Scientist: The target is an OmpA-like domain-containing protein from Acetobacteraceae, and the binder is a nanobody of 116 residues.

Target sequence: MRRLSLLLGLGLLTGCASGHPGKYVVFFTENSTQLDTPAQTVITQAAQRAVSSHANVRVEGYASASHDLSSDELLAIDRAKVVARQLVVDGVDTSRIHQQPRGPMNNESGALASRRVEIEVGGH

Starting nanobody: QLQLVESGGGLVQAGGSLRLSCTASGSTYFMGWFRQGPGKEREFVAYILRSGGTPYYADSVKGRFTISRDNAKNTLYLQMNSLKSEDTAVYYCAALPTPSSTDFVWGKGTRVTVSS

Predicted complex (target, then binder):
Amino acid sequence: MRRLSLLLGLGLLTGCASGHPGKYVVFFTENSTQLDTPAQTVITQAAQRAVSSHANVRVEGYASASHDLSSDELLAIDRAKVVARQLVVDGVDTSRIHQQPRGPMNNESGALASRRVEIEVGGH
Amino acid sequence: QLQLVESGGGLVQAGGSLRLSCTASGSTYFMGWFRQGPGKEREFVAYILRSGGTPYYADSVKGRFTISRDNAKNTLYLQMNSLKSEDTAVYYCAALPTPSSTDFVWGKGTRVTVSS
């Protein structure tokens, strides 16, 4: 007999999740701060973990380096802000959210990977 | 140093299926698939963390693609169903070795061509 009853909602893994640090990644399109549906789903999961574990949340914003480093730096900051705001909407206390813009990255082969925000739950 | 090797690309008719694999030379925390279509920038496809949990998909592939990983084999998979011509791309495996890593390690890619 399968133990589907042990998978209450998101199953044993979510119901038995401990205080292990979690990292969540949200990707953006070029020059954008918009959160699409997959991004919102990721943020909701991070928020649920942060609320249930009473953990601090670190939000780290990135952008691709270009010829206008001031604009790139602002984009990294703005992406972190948008994600942090969505975490608050999803129930995370503002006092637990710490934004750390990581700034633009110098890697043309990694330009898409540099268009991201990382959310760390429980790291410090 | 971590190395990633993709395989499983090829030519397939629209509506068909392919399964991509990516083998890492060591443990990874984040593993994901990205793709670059002709004349386009590389774009996110899907990712999954070592700890498991819910995988995440770009809207364009959700419901058609399934990402999974085998931690014992250090291998990432992408099952691609209901393929469309828009899925034609070089597919790249990417990984972060640890939760504190900031720079992705990339594979060399595997080409997928979807013909009508």

What site are we looking at?

Colleague: A surface made of strands with neighboring helices and loops. All structures and binding outcomes here are computed, not measured, and the starting nanobody has no reliably predicted pose. Numbering runs sequentially along each chain, without an antibody scheme. Each candidate is made from, and compared with, the best binder so far, called the reference.

Scientist: Take serine 51 to threonine with aspartate 103 to glutamate, neither position having assignable contacts. Which is predicted to bind more tightly, candidate or reference?

Colleague: The reference. Both substitutions are conservative, but the candidate has no dependable pose either, so contacts cannot explain the difference.

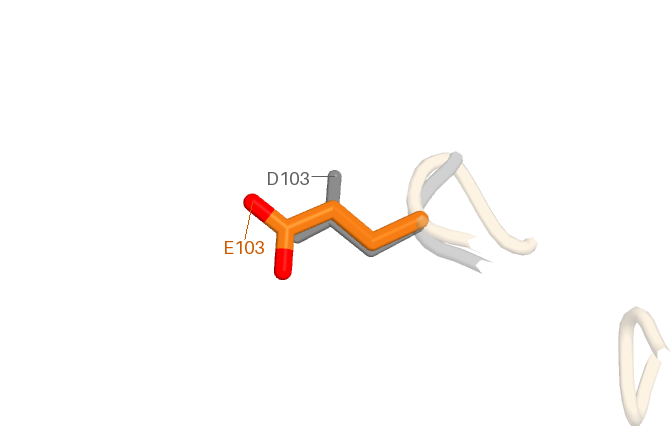
Aspartate 103 to glutamate, with the old side chain gray and the new one orange; target residues, blue in close-ups, are too distant to appear here. Here and below, any dashes link polar atoms that lie close in one sampled model; only those that persist from model to model count as bonds in the text.

Scientist: Would leucine 49 to isoleucine, again with no contacts to go on, make a stronger or weaker binder?

Colleague: Stronger, by prediction, and it becomes the reference. A pose emerges with Ile49 against the target's Lys23. Isoleucine branches closer to the backbone, which may help it fit along the lysine's hydrocarbon stem.

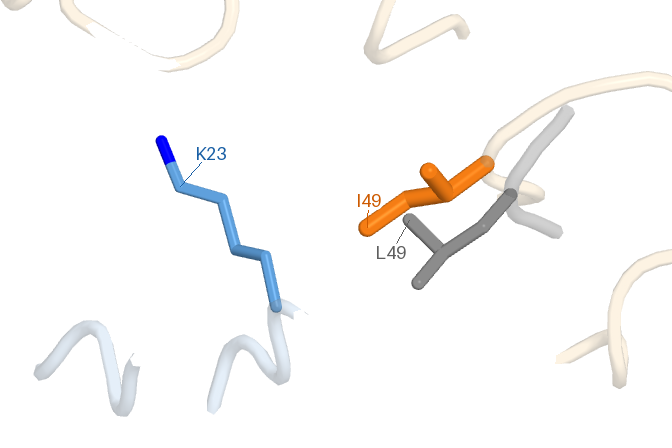
Leucine 49 to isoleucine, with target Lys23.

Scientist: Next, leucine 96 to glutamate with aspartate 103 to glutamate. Leu96 grazes the target's Glu118, and Asp103 its Met105 and Ser109. Does the binder become less sticky?

Colleague: Yes, far less in the prediction, and it loses its defined pose. A negative charge beside target Glu118 could be repelled, though the two substitutions are not separated.

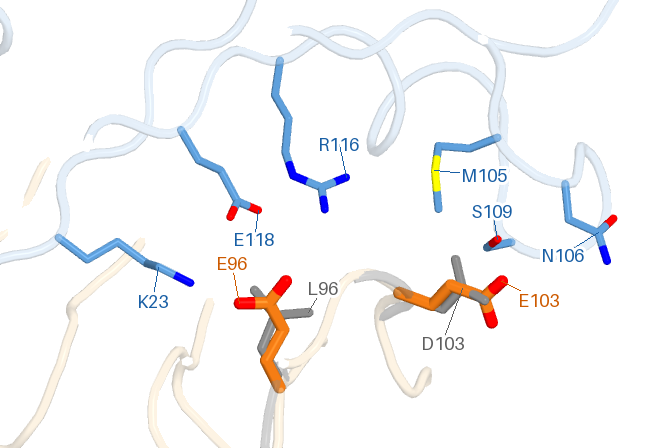
Leucine 96 and aspartate 103 each to glutamate, with target residues including Met105, Ser109 and Glu118.

Scientist: Ile49 rests on target Lys23, while Asp103 only brushes target Met105 and Ser109. Does isoleucine 49 to leucine with aspartate 103 to alanine make the binder stickier?

Colleague: No, it is predicted to be much less sticky, with no reliable placement. Undoing the helpful isoleucine may be enough to explain that, leaving alanine's effect unclear.

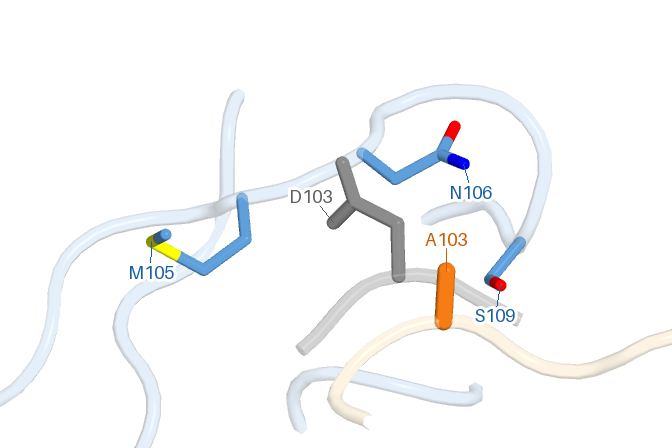
Aspartate 103 to alanine, with target Met105, Asn106 and Ser109.

Scientist: Consider tyrosine 29 to aspartate with phenylalanine 104 to glutamine. Tyr29 lies against target Lys23, and Phe104 against target Phe27 and Ala113. Does this candidate or the reference bind more tightly?

Colleague: The reference, by a wide predicted margin. The candidate has no settled pose. Polar glutamine may be a poor replacement for a ring on that hydrophobic patch, but this pair cannot assign the blame.

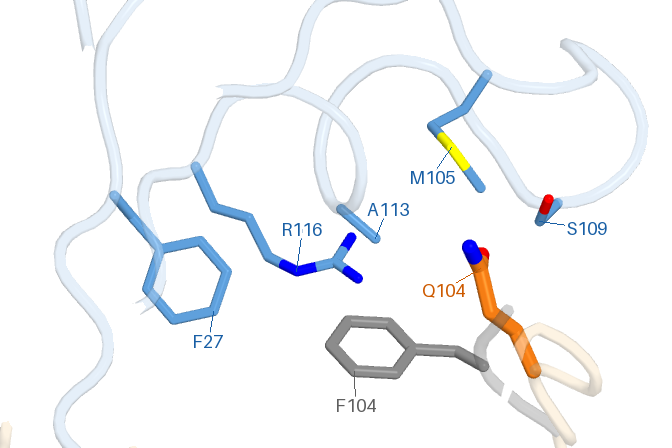
Phenylalanine 104 to glutamine, with target residues including Phe27, Ala113 and Arg116.

Scientist: Now glycine 52 to glutamine with tyrosine 56 to phenylalanine. Gly52 has no consistent contact, and Tyr56 touches target Val42. Stronger or weaker?

Colleague: Stronger, the prediction suggests, and both carry forward. Gln52 sits against target Gly22 and Lys23, hydrogen bonding to the lysine's backbone. Phe56 contacts target Tyr24 and Gln45 as well as Val42. The added amide may anchor the loop, and the ring may settle better without its hydroxyl. Either could account for the gain.

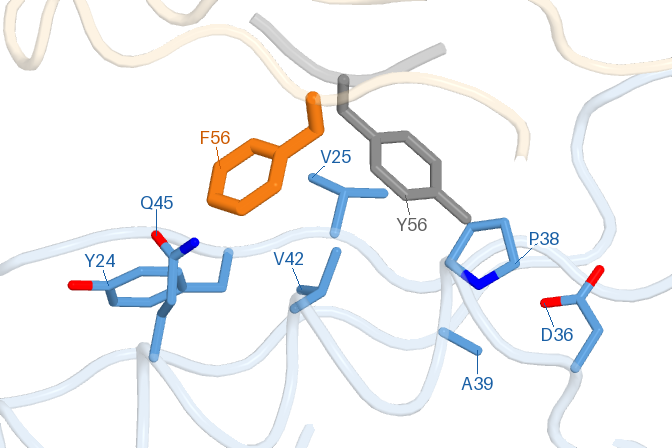
Tyrosine 56 to phenylalanine, with target residues including Tyr24, Val42 and Gln45.

Scientist: With phenylalanine 56 to methionine, replacing that ring against target Tyr24, Val42 and Gln45, does the binder lose stickiness?

Colleague: Yes, a great deal as modelled, and its pose becomes uncertain. Methionine is hydrophobic too, so this patch probably favors a flat, rigid ring over a flexible chain.

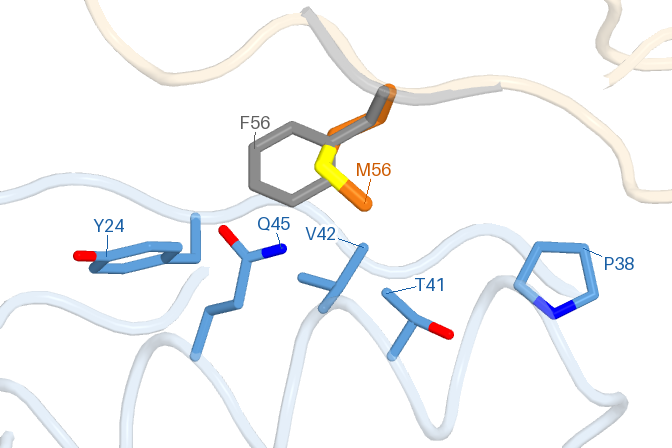
Phenylalanine 56 to methionine, with target residues including Tyr24, Val42 and Gln45.

Scientist: Tyr29 still leans on target Lys23. Does tyrosine 29 to arginine make the binder stickier?

Colleague: No, it is expected to be less sticky. Arg29 forms a salt bridge with target Glu118, and binder Thr102 gains contact with target Met105. However, the arginine also lies near the target's positive Lys23 and Arg116, and repulsion plausibly outweighs those gains.

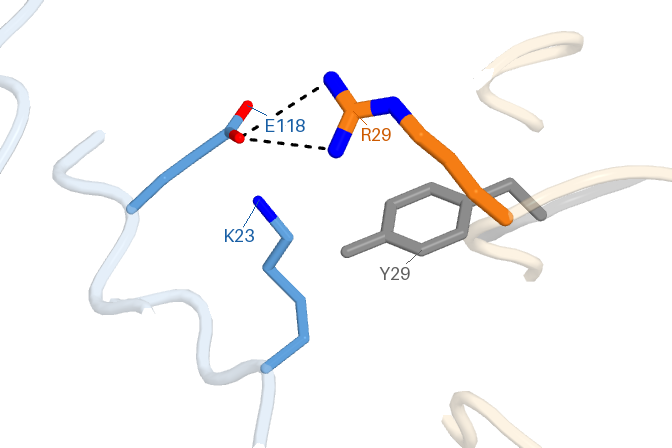
Tyrosine 29 to arginine, with target Lys23 and Glu118.

Scientist: Ser101 just reaches target Arg102 and Arg116. Compare the serine 101 to tyrosine candidate with the reference: which holds more tightly?

Colleague: The reference is predicted to. Tyr101 finds no lasting partner, and binder Asp59 loses contact with target Thr37. The bulky ring may shift the binder while adding nothing itself.

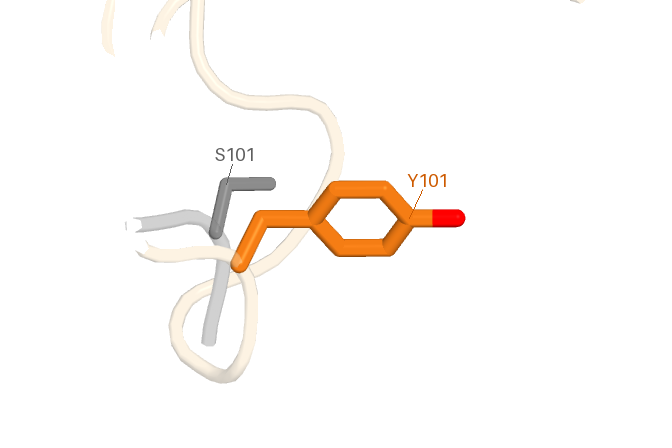
Serine 101 to tyrosine, with no target residue near enough to show.

Scientist: Take tyrosine 47 to phenylalanine with leucine 96 to phenylalanine. Tyr47 lies on target Val25 and Phe27 and hydrogen bonds to the Val25 backbone. Leu96 skims target Arg116 and Glu118. Is this a stronger or weaker candidate?

Colleague: Far weaker by prediction, without a trustworthy pose. Phenylalanine lacks the hydroxyl for that hydrogen bond, although added bulk at position 96 could also hurt.

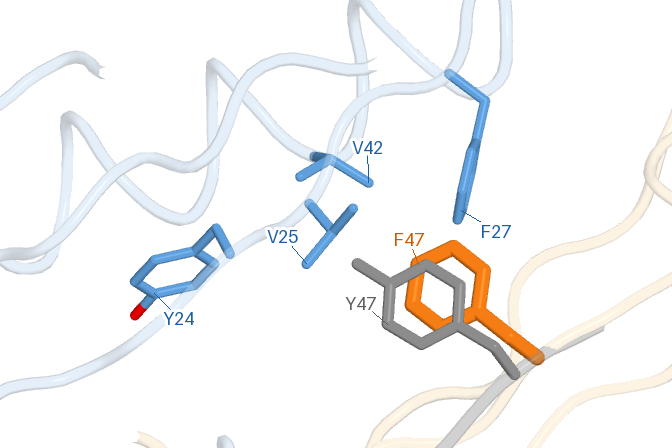
Tyrosine 47 to phenylalanine, with target Tyr24, Val25, Phe27 and Val42.

Scientist: Pair tyrosine 47 to phenylalanine with glutamine 52 to arginine instead. The old residues bond to the target backbone at Val25 and Lys23, respectively. Is the binder less sticky?

Colleague: Yes, predicted binding drops sharply, and no clear pose remains. The missing hydroxyl is again a suspect, but so is a new positive charge near target Lys23.

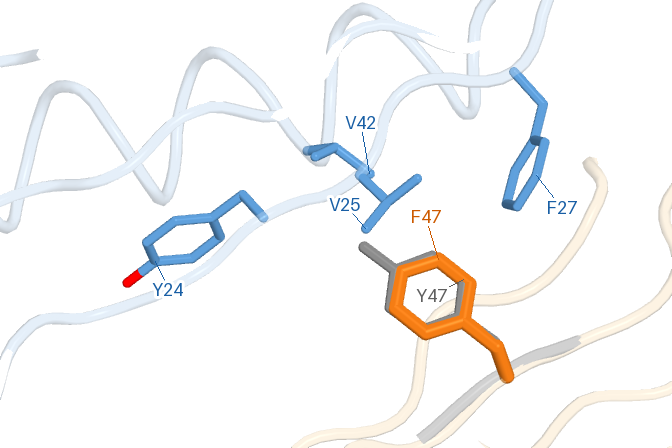
Tyrosine 47 to phenylalanine, shown beside target Tyr24, Val25, Phe27 and Val42.

Scientist: Does tyrosine 47 to valine alone, at that contact with target Val25 and Phe27, make the binder stickier?

Colleague: No, far less sticky as computed, and it cannot be placed reliably. Valine offers neither the ring's reach nor the hydroxyl, so packing and hydrogen bonding probably both suffer.

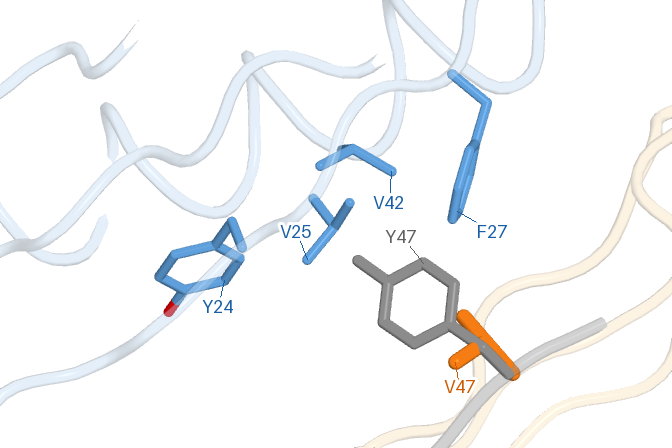
Tyrosine 47 to valine, with target Tyr24, Val25, Phe27 and Val42.

Scientist: And tyrosine 47 to tryptophan, at the same contact? Which binds more tightly, candidate or reference?

Colleague: The reference, with a large predicted advantage. The candidate's pose is unresolved. Tryptophan is aromatic and can donate a hydrogen bond, but it is larger and its donor sits elsewhere, suggesting that tyrosine's particular geometry matters.

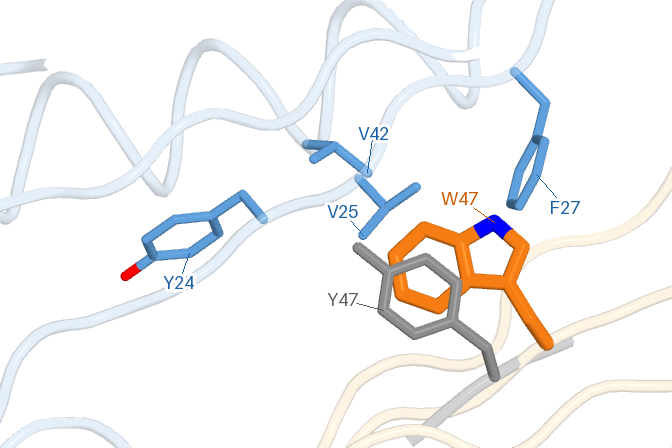
Tyrosine 47 to tryptophan, with target Tyr24, Val25, Phe27 and Val42.

Scientist: Now threonine 102 to tryptophan with aspartate 103 to tyrosine. Thr102 touches target Tyr62, and its backbone hydrogen bonds to target Arg116. Asp103 grazes target Met105 and Asn106. Would binding be stronger or weaker?

Colleague: Much weaker, according to the prediction, with no convincing pose. Adjacent large rings may crowd or reshape this loop, though either alone might be responsible.

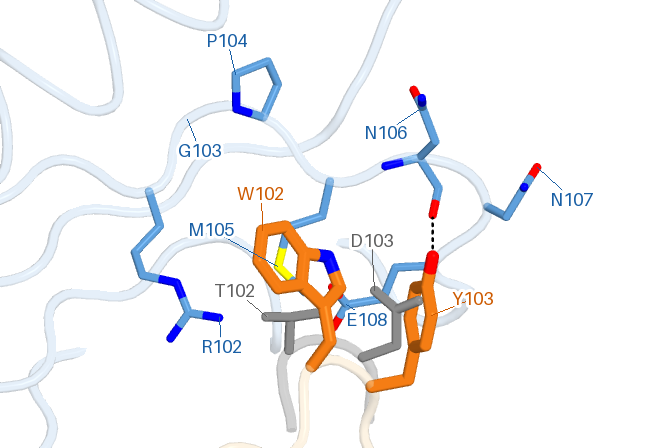
Threonine 102 to tryptophan and aspartate 103 to tyrosine, with the target stretch from Arg102 to Glu108.

Scientist: Phe30 sits against target Val25 and Phe27. With phenylalanine 30 to tyrosine, does the binder become less sticky?

Colleague: Yes, the predicted loss is large, and the pose is no longer dependable. Only a hydroxyl is added, so it probably lacks room or a polar partner on this hydrophobic surface.

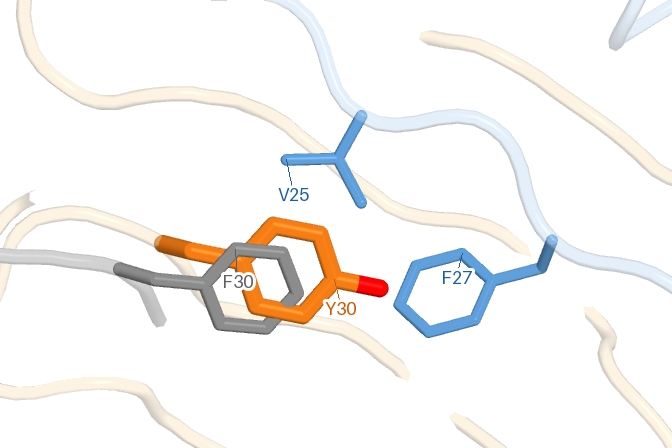
Phenylalanine 30 to tyrosine, with target Val25 and Phe27.

Scientist: Ser51 has no regular partner, and Asp103 only skims target Met105 and Asn106. Does serine 51 to leucine with aspartate 103 to glutamate make the binder stickier?

Colleague: Yes, stickier as modelled, and this becomes the reference. Leu51 meets target His20 and Glu103 settles against target Met105, although binder Asp59 loses contact with target Thr37. Longer side chains may close gaps. Neither earns separate credit, especially as Glu103 also appears in two earlier losing pairs.

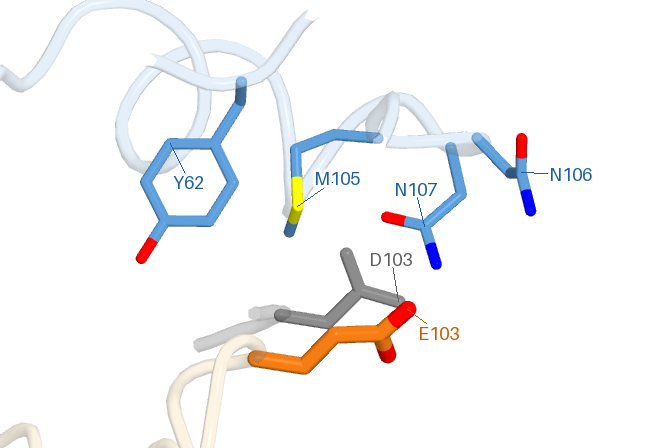
Aspartate 103 to glutamate, with target Tyr62, Met105, Asn106 and Asn107.

Scientist: Take tyrosine 29 to aspartate by itself, replacing the ring against target Lys23. Which binds more tightly, this candidate or the reference?

Colleague: The candidate is predicted to, so the substitution stays. Asp29 forms a salt bridge with target Lys23. That lysine also gains contact with binder Ile49 and a hydrogen bond to the backbone of binder Pro99, while binder Trp106 bonds to the backbone of target Ser109. Complementary charge is the likely reason, consistent with arginine's loss here. It also points to phenylalanine 104 to glutamine as the problem in the earlier pair, although the surrounding sequence differs.

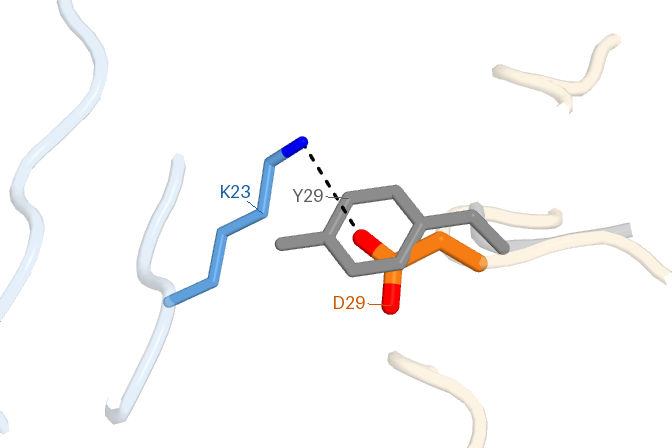
Tyrosine 29 to aspartate, with target Lys23.

Scientist: Which design is best overall?

Colleague: That one, with a confidently modelled interface and far better predicted binding than the start. It carries Asp29, Ile49, Leu51, Gln52, Phe56 and Glu103.

Final sequence: QLQLVESGGGLVQAGGSLRLSCTASGSTDFMGWFRQGPGKEREFVAYIIRLQGTPFYADSVKGRFTISRDNAKNTLYLQMNSLKSEDTAVYYCAALPTPSSTEFVWGKGTRVTVSS

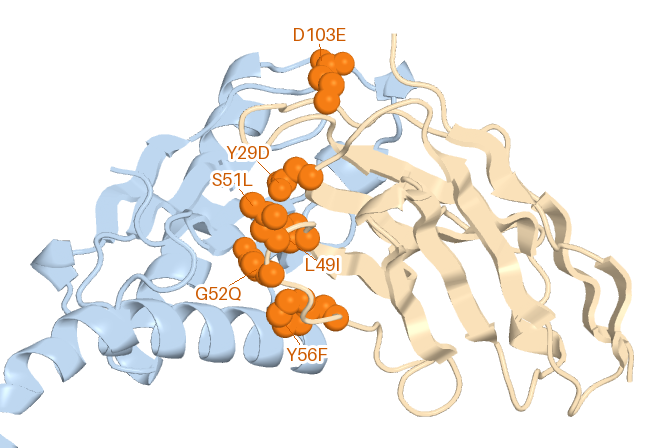
The final complex, with the target pale blue, the binder pale orange and side chains that differ from the start as orange spheres.

Scientist: What does this target want from a binder?

Colleague: The predictions favor closely fitted aromatic rings. Binder Phe30 and Tyr47 cover target Val25 and Phe27, with the tyrosine also bonding to the backbone. Binder Phe56 covers target Tyr24, Val42 and Gln45, and binder Phe104 meets target Phe27, Ala113 and Arg116. The binder's Phe34, Phe44 and Trp106 add packing, though no substitution tests them.

Around target Lys23, they favor a negative charge at binder position 29, isoleucine at 49 and, on paired evidence, a neutral hydrogen-bonding glutamine at 52. Leucine at 51 and glutamate at 103 are favored together, reaching target His20 and Met105.

In the binder, they argue against arginine at 29, an added hydroxyl at 30, replacing Tyr47, giving up the ring at 56 or probably 104, and putting bulky aromatics into the loop at 101 to 103.